Student: An arginine on one of the target's helices meets both a strand and a helix of this minibinder. The target is a putative acetyltransferase from Actinomycetes.

Target sequence: MGYRLEGPVLEGTRVRLEPLEQRHAPDLARAAEESRDSYGFTWVPRADEVADYITTQHGRVATGRLAPYAQISLATGRAVGATAFWEPRTLPDTDVLYAVEVGFSWLAASAQGTGINAESKLLLFRHAFEQWNVRRVDLKTDARNERSRAAIASVGARFEGVLRNWSRSWAPARTAPCGTRRSSRSPTTSGRR

Starting binder: MSDSFDPKSDLARFTLTLENAKFPLGPFSWENMKKNAKKYLEEQGVDTDDIDLEGIVLDDFDF

Folding the sequences together gives this model.
């Protein structure tokens, strides 16, 4: 069944979630480079990869399996990160949405610790439960990421366990910090293929 | 070494359902978020006396 996620604009008091578009790329490039110390477990593009990152996410939108957002700080008016609904799951042989995941989330260092992430999650959860009437929202993080596990629990989500070998994230091993996919970016050699 | 896999492919899974979603959909409370984080950490065997719970609940960038 070809269920298609649709993500409307969602707005709170600290953050607006806008469907991710190439017009957000300049802000996201700046956001991603403020400090990368916290991105050890997350796919966050380098500034020169942001356009390709958005194109990649739009490829997933085309399959109906992703509704990606830019997170817009209402204090500054700038895009400061990303988040998404993804992995829709419907009741068998229907278009009745049963479950969805919230993920692909990251924020600029300056936007962390400001309440933006908490409000973004509230907006996403409210939409999923109140508009889509889902039975569950899934959240996952790397099992080693103790801070994110506690932050997920803080919103009331219940820990269900560790999924062993759930995703293959081996691609960026030679040149990138943890959490970065193997990139088309080569820092010094240009020997990319 | 791109073929070198990292056993860190394990994911911690959490679920929000209508029953436990009443907290995030109800009156917002930073104190309740800190309480939830503290409870989780204690269930994992972590001593929370020296943990910055406020930093945790405000500072999440990985889900």
């Amino acid at each position: 069944m070809g269920y298609r996620l649709e993500g409307p604009v969602l707005e709170g008091t600290r953050v607006r979630l806008e469907p991710l578009e190439q017009r957000h790329a300049p802000d996201l490039a700046r956001a991603a480079e403020e400090s990368r110390d916290s991105y050890g477990f997350t796919w966050v593009p380098r500034a020169d990869e942001v356009a390709d990152y958005i194109t990649t996410q739009h490829g997933r939108v085309a399959t109906g399996r992703l509704a990606p957002y830019a997170q817009i700080s209402l204090a500054t008016g700038r895009a400061v990160g990303a988040t998404a609904f993804w992995e829709p799951r419907t009741l068998p042989d229907t278009d009745v949405l049963y479950a969805v995941e919230v993920g692909f989330s990251w924020l600029a260092a300056s936007a962390q610790g400001t309440g933006i992430n908490a409000e973004s999650k509230l907006l996403l959860f409210r939409h999923a439960f109140e508009q889509w009437n889902v039975r569950r929202v899934d959240l996952k993080t790397d099992a080693r990421n103790e801070r994110s596990r506690a932050a997920i629990a803080s919103v009331g989500a219940r820990f269900e366990g560790v999924l062993r070998n759930w995703s293959r994230s081996w691609a960026p091993a030679r040149t990138a910090p943890c959490g970065t996919r193997r990139s088309s970016r080569s820092p010094t050699t240009s020997g990319r293929r | 070494m791109s073929d070198s896999f990292d056993p860190k492919s394990d994911l911690a899974r959490f679920t929000l359902t209508l029953e436990n979603a009443k907290f995030p959909l109800g009156p917002f409370s930073w104190e309740n978020m800190k309480k939830n984080a503290k409870k989780y950490l204690e269930e994992q065997g972590v001593d929370t006396d020296d943990i910055d719970l406020e930093g945790i609940v405000l500072d999440d960038f990985d889900f």

How do they fit together?

Tutor: That arginine is the target's Arg149. The binder's strand, residues 10 to 16, pairs with target strands, while its helices and tail lie along target helices. Every structure and binding outcome here is predicted, not measured.

Student: Would F5R/D6N/Y40K be considered an affinity-maturing change?

Tutor: No, predicted affinity erodes sharply, and no reliable pose emerges. In the starting binder, Phe5 touches the target's Trp170, Asp6 pairs with its Arg144, and Tyr40 packs against and hydrogen-bonds to Arg149. Lysine might repel that arginine, but the edits can't be separated.

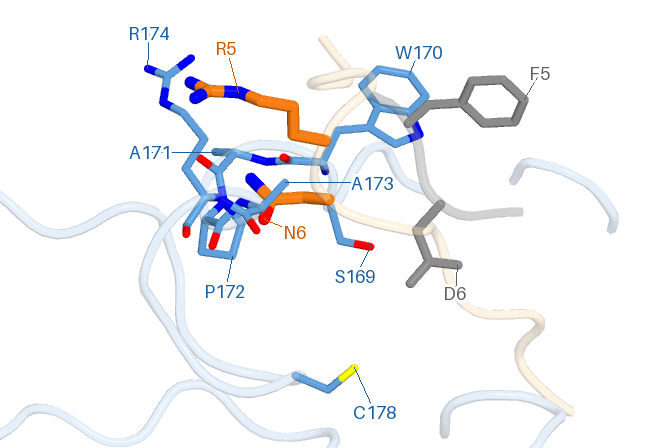
F5R and D6N, overlaid on the parent pose near the target's Trp170, with old side chains gray, new ones orange and target residues blue. Here and below, any dashes link polar atoms that lie close in one sampled model; the text follows the consensus of the predictions, so the two can differ.

Student: How would you describe the impact of F14L/Y40M/D60E on binding?

Tutor: Strongly negative, most likely, with no dependable pose. The parent's Phe14 nestles among the target's Arg149, Ile152, Ala153 and Phe159, and its Asp60 hydrogen-bonds to target Asn117. Losing two aromatic rings around Arg149 is a plausible cause.

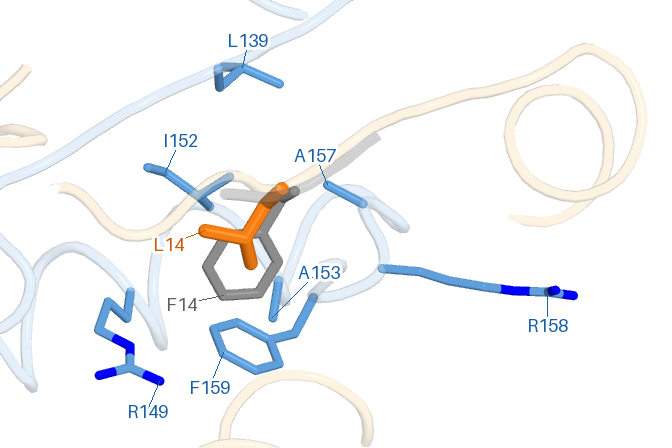
F14L beside the target's Arg149, Ile152 and Phe159.

Student: Is binding to the target preserved in the L11F/T15R/D60T variant?

Tutor: No, it's predicted to fall, and the pose moves. Binder Phe11 leaves the target's Leu163 for Trp166 and Ser167, while Arg15 takes the backbone bonds to target Glu160 and Gly161 that Arg13 held. That suggests the strand slips by two residues. Thr60 keeps only a backbone bond to target Asn117.

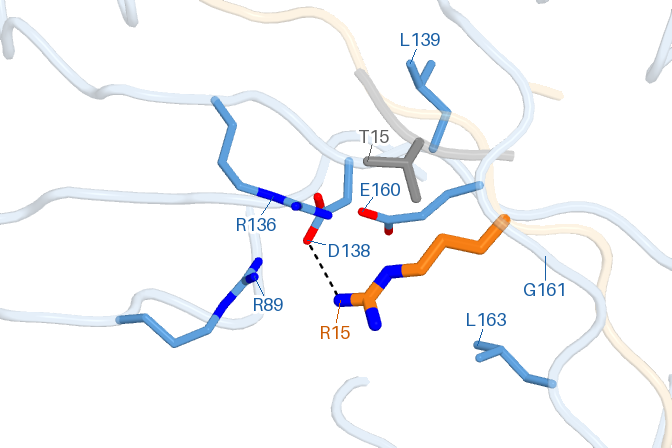
T15R near the target's Arg136 and Glu160, with the old binder overlaid on the new pose.

Student: Does S9G/R13S/A21L mature affinity?

Tutor: Yes, in the prediction, and this design becomes the parent sequence. Binder Ser13 keeps the strand's backbone bonds. It gives up a salt bridge to the target's Glu160 but removes a positive charge near its Arg89 and Arg136, which may help. Gly9 adds a backbone bond to target Ser167, and Leu21 touches Phe129 as alanine did. No single edit can take the credit.

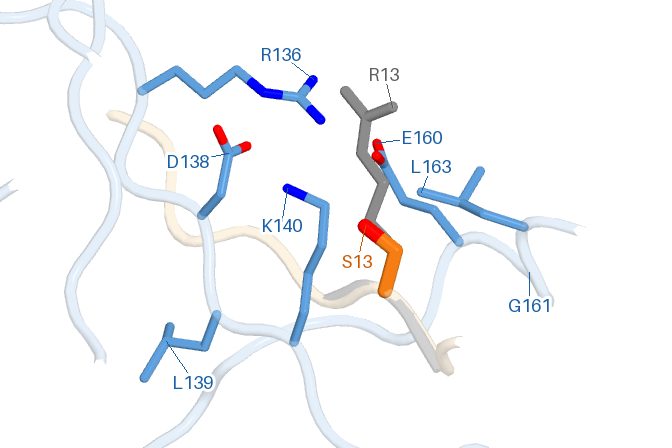
R13S among the target's Arg136, Lys140 and Glu160.

Student: What impact does D6S/K22V have?

Tutor: Negative, most likely. Binder position 6 only grazes the target before and after, and position 22 has no lasting contact. The binder's Phe23 leaves target Phe129 and Glu130, but the edited residues' own contacts don't explain the decline.

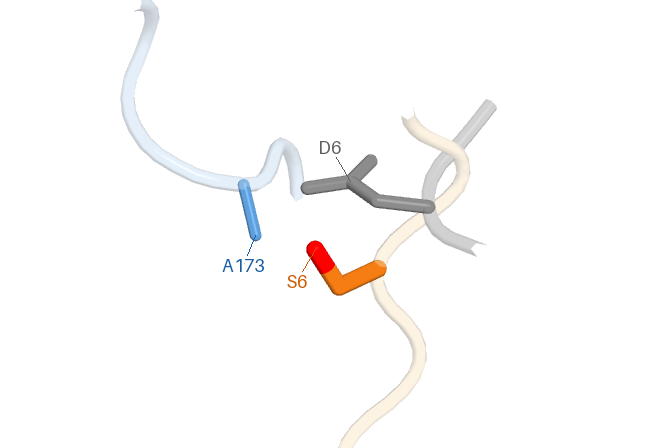
D6S near the target's Ala173, with the old binder overlaid on the new pose.

Student: Does binding survive F14D/G26E?

Tutor: It's greatly reduced in the model. Binder Asp14 keeps the backbone pairing with target Leu139 but loses the ring's packing on Arg149, Ala153 and Ala157. A small, charged group probably suits this largely nonpolar pocket poorly. Glu26 makes no stable contact where glycine barely reached.

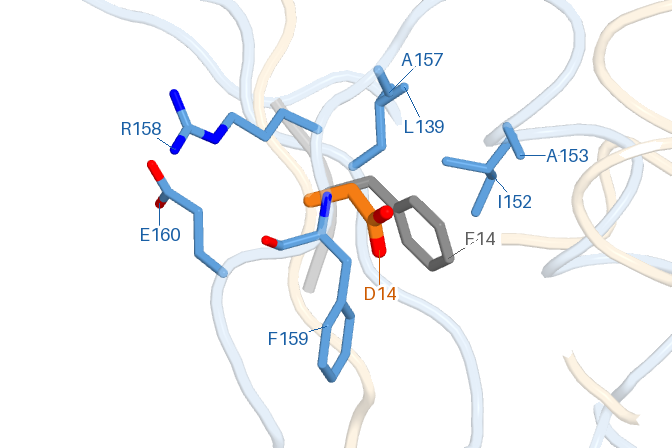
F14D beside the target's Leu139, Ile152 and Phe159.

Student: Would F14I/Q44M count as affinity-maturing?

Tutor: No, computed affinity drops steeply. Binder Ile14 stays hydrophobic but misses the target's Ala153 and Arg158, and Met44 only brushes target Phe159, where glutamine packed. The pocket seems to need the ring's shape as well as its oiliness.

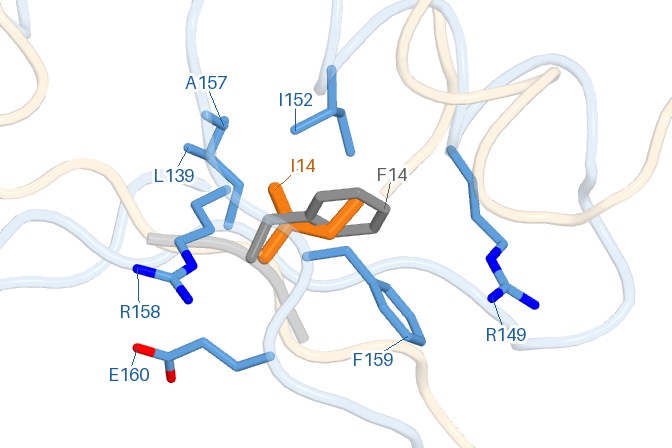
F14I among the target's Arg149, Ile152 and Phe159.

Student: How would you describe the effect of D3N/L18P?

Tutor: Positive, most likely, so both edits enter the parent sequence. Binder Pro18 keeps leucine's contact with the target's Phe129 and adds Arg135, with which the neighboring Glu19 now forms a salt bridge. Proline may steady the loop leaving the strand. Asn3 hardly touches the target, though it could contribute.

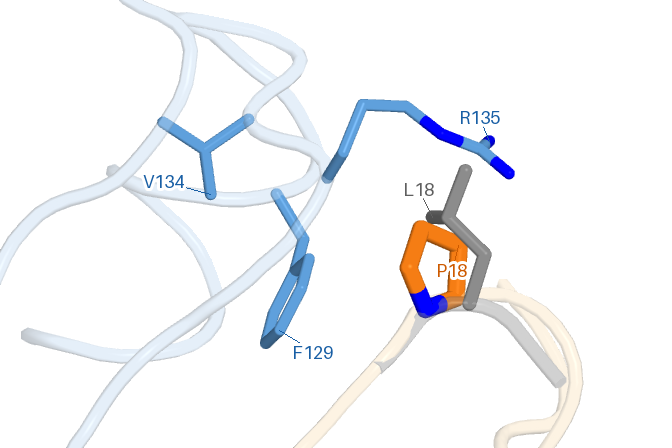
L18P beside the target's Phe129 and Arg135.

Student: Is binding preserved with D10L/D59N/D60S?

Tutor: Preserved and improved, by prediction, making this the parent sequence. Binder Leu10 keeps the backbone bond to target Ala143 and packs on Arg164 as well as Val162. Ser60 trades a salt bridge with target Arg147 for a hydrogen bond to Asn117, while Asn59 stays peripheral. The binder's Phe61 gains target Tyr39, Leu107 and Gln112, so a better-seated tail may contribute.

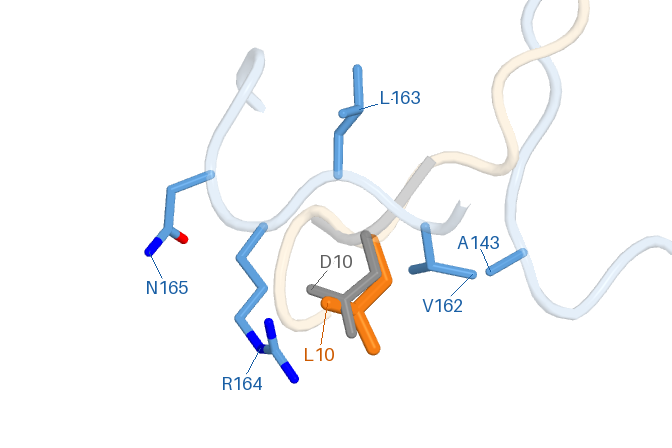
D10L beside the target's Val162 and Arg164.

Student: Is F14D/D62W an affinity-maturing change?

Tutor: No, predicted affinity collapses, leaving no trustworthy pose. Besides losing the Phe14 ring, the binder loses Asp62, which hydrogen-bonds to the target's Thr42, Asn145 and Ser148 and pairs with Arg147. Bulky, neutral tryptophan is unlikely to reproduce that network.

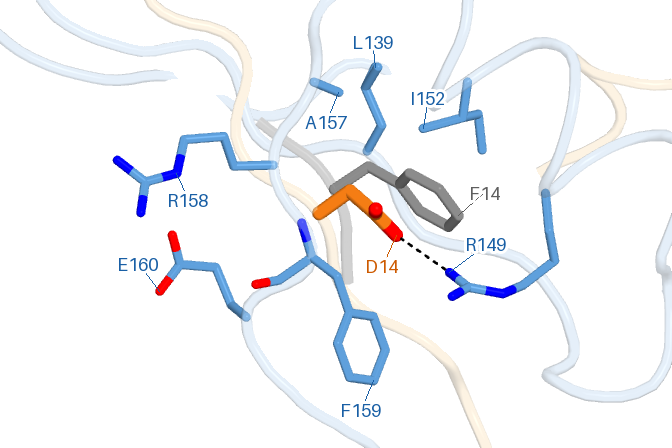
F14D near the target's Arg149, Ile152 and Phe159.

Student: What is the impact of L10F/D62N?

Tutor: Negative, most likely. Binder Phe10 keeps leucine's contacts and adds target Asn165. Asn62, though, loses the salt bridge and all three hydrogen bonds, bonding instead to the backbone of target Ser38. Since asparagine matches aspartate in size, the missing charge is the likelier cause.

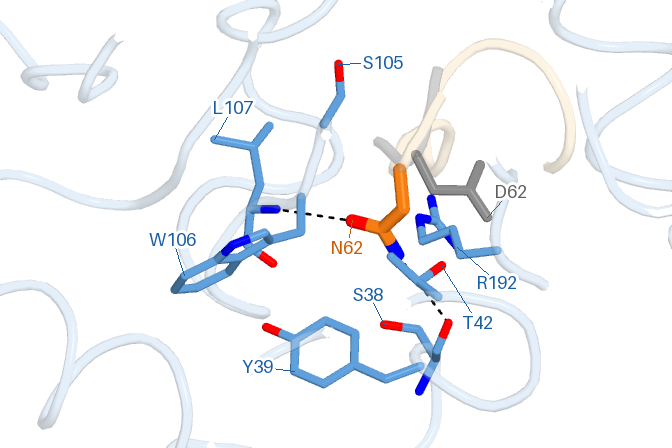
D62N near the target's Ser38 and Thr42.

Student: Is binding retained in L10K/F63W?

Tutor: Yes, essentially preserved in the prediction, and the parent sequence stays. Binder Lys10 keeps its backbone bond but loses target Arg164. Trp63 occupies phenylalanine's pocket among the target's Lys121, Leu139, Ala151, Ile152 and Val155, also reaching Ser148. A larger ring apparently fits, though the edits could offset each other.

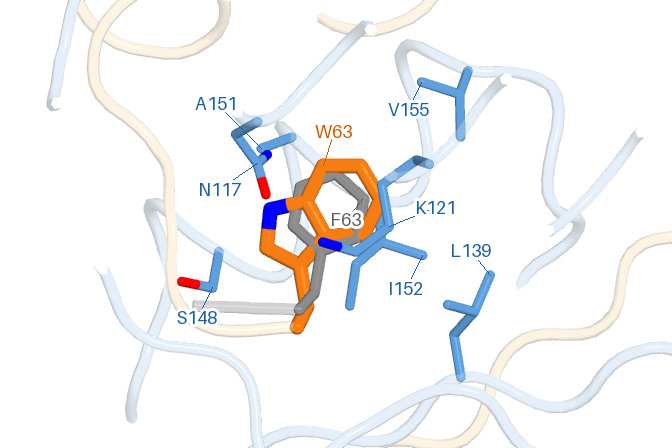
F63W among the target's Lys121, Leu139 and Ile152.

Student: Would N3D/D6F/D62Q mature affinity?

Tutor: No, modelled affinity erodes severely. Binder Asp3 loses target Pro172, and Phe6 picks up Arg168. Gln62 keeps the bond to target Asn145 and gains Ser38, but loses Thr42, Ser148 and the Arg147 salt bridge. That again suggests a need for aspartate.

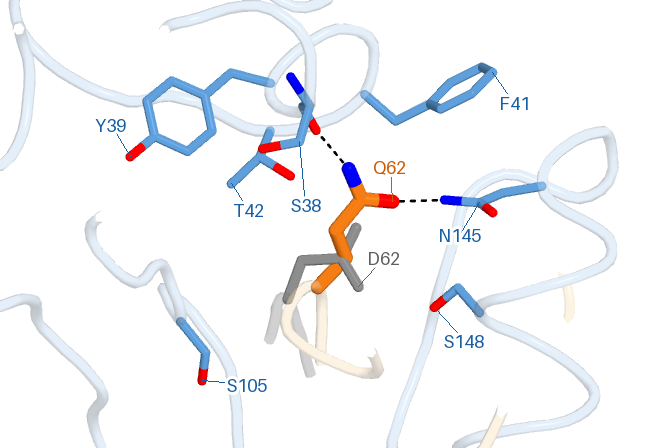
D62Q near the target's Ser38, Thr42 and Asn145.

Student: How does L16I/L25Y/L41I affect binding?

Tutor: Very negatively, most likely. Binder Ile16 still touches the target's Phe125 and Phe129, exchanging Gly156 for Leu139, but neighboring Thr15 loses target Arg136 and its bond to Glu160. Tyr25 leaves target Phe125, and Ile41 keeps Ala150. Altered shapes may disturb the packing, though these modest shifts don't fully explain so large a drop.

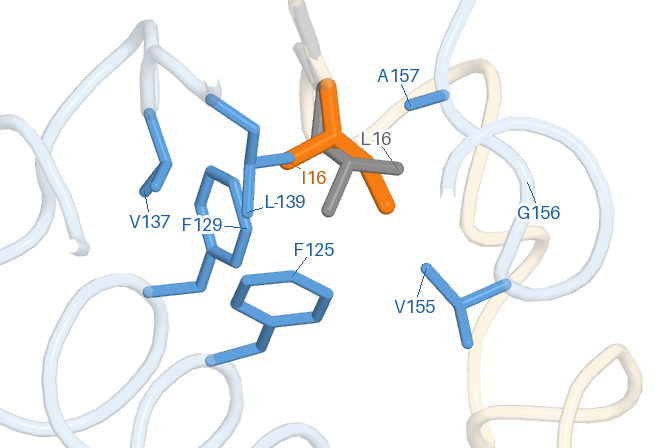
L16I beside the target's Phe125, Phe129 and Leu139.

Student: Is binding preserved in N20F/F23W/F28V?

Tutor: No, it's expected to weaken. Binder Phe20 moves onto the target's Leu122, Phe125 and Phe129, but Trp23 loses its hold on Phe129 and Glu130. Val28 keeps only target Leu122, where phenylalanine also covered Ala118, Lys121, Phe125 and Val155. The new ring apparently cannot repay those losses.

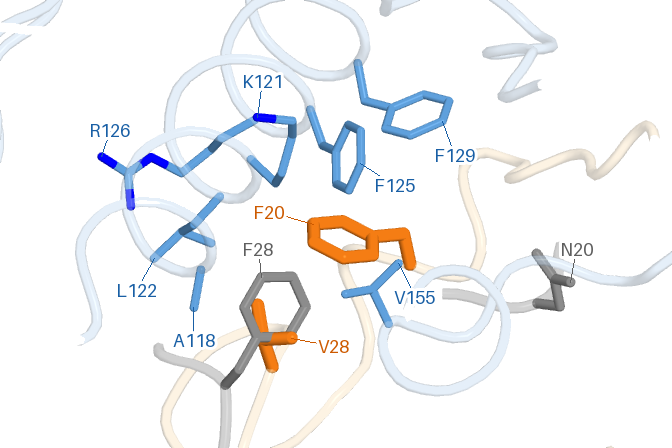
F28V and N20F along the target's Leu122, Phe125 and Phe129.

Student: Would you call M1G/M33I/F63Y affinity-maturing?

Tutor: No, predicted affinity falls a long way, and the pose shifts. Binder Tyr63 leaves the pocket for the target's Phe104 and Lys140, perhaps because its hydroxyl is unwelcome where phenylalanine and tryptophan fit. Ile33 moves from target Ser154 to Val155, and position 1 remains out of contact.

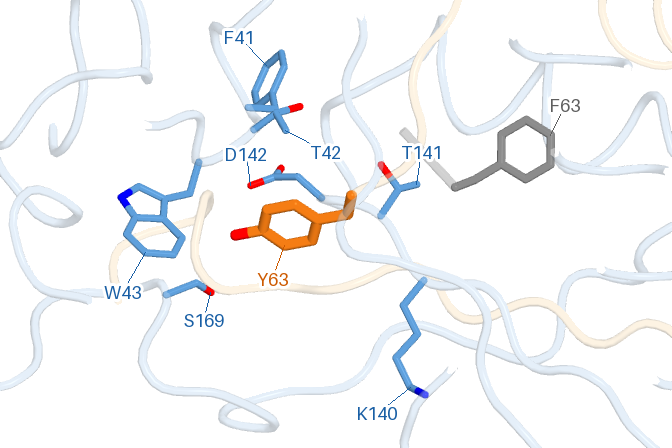
F63Y near the target's Lys140 and Thr141, with the old binder overlaid on the new pose.

Student: How would you describe the impact of Y40Q/I56L/F63Y?

Tutor: Strongly negative, most likely, with no credible pose to inspect. The parent's Tyr40 covers the target's Arg149, Ala150, Ala153 and Phe159, and its Ile56 rests on Ala150 and Ala151. Losing the ring at 40 and adding a hydroxyl at 63 are both suspects.

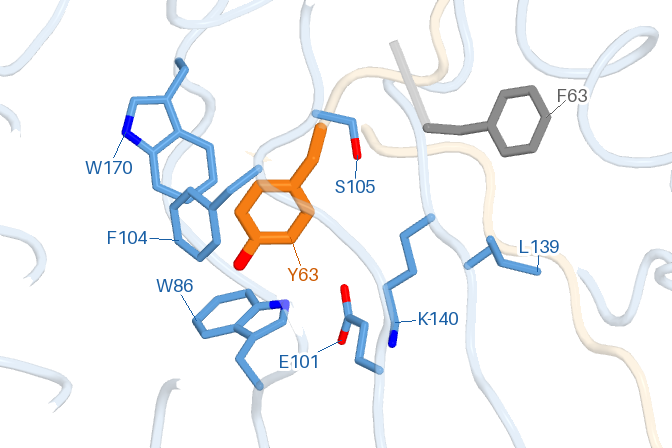
F63Y, overlaid on the parent pose near the target's Phe104, Ser105 and Leu139.

Student: Is binding preserved with F14Y/T15E/N59H?

Tutor: No, it's much reduced in the prediction. Binder Tyr14 hydrogen-bonds to target Arg149 but loses Ala153. Glu15 gains salt bridges to the target's Arg136 and Arg158, yet sits near the like-charged Glu160, to which threonine bonded. His59 touches target Gly113. Repulsion or a poorly accommodated hydroxyl may outweigh the new bonds.

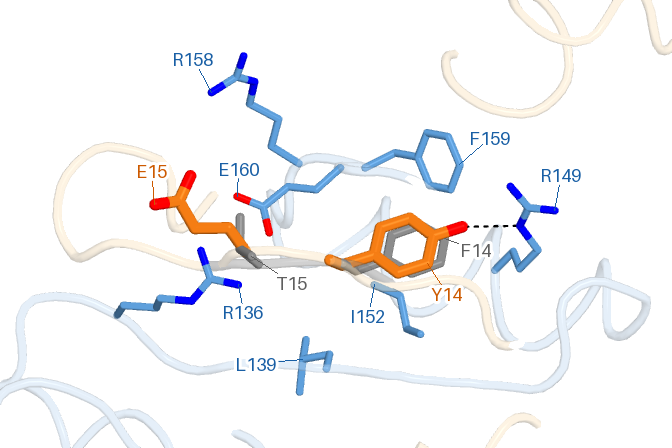
F14Y and T15E near the target's Arg136, Arg149 and Glu160.

Student: Which design is best overall?

Tutor: The one combining S9G/R13S/A21L, D3N/L18P and D10L/D59N/D60S. It is predicted to bind far better than the start, with a confidently modelled interface.

Final binder: MSNSFDPKGLLASFTLTPENLKFPLGPFSWENMKKNAKKYLEEQGVDTDDIDLEGIVLNSFDF

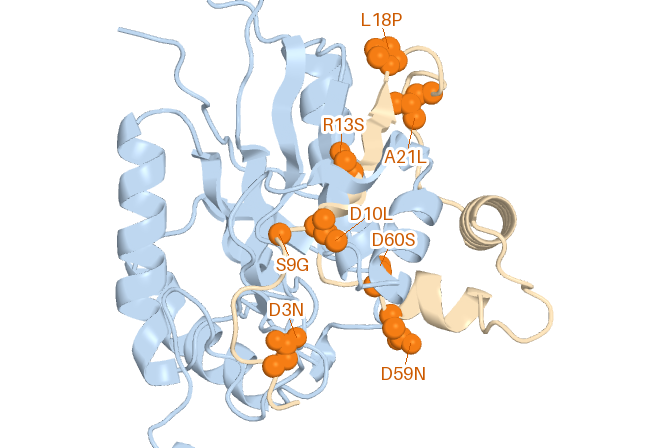
The final complex, with the target pale blue, the binder pale orange and side chains that differ from the start as orange spheres.

Student: What does this target want from a binder?

Tutor: The predictions favor a strand paired in register from binder positions 10 to 16, with Phe14 in its pocket and Tyr40 against the target's Arg149. They favor hydrophobic cover for the target's Phe125 and Phe129 from binder Leu16, Phe23, Leu25 and Phe28. In the tail, they favor Phe61 for packing, Asp62 for its charge and hydrogen bonds, and phenylalanine or tryptophan at 63. Serine at 13, proline at 18, leucine at 10 and serine at 60 accompany predicted gains.

Because the edits come in groups, each preference is an inference. Still, the predictions argue against replacing Phe14, Tyr40 or Asp62, placing a charge at 15, shrinking Phe28, or putting tyrosine at 63.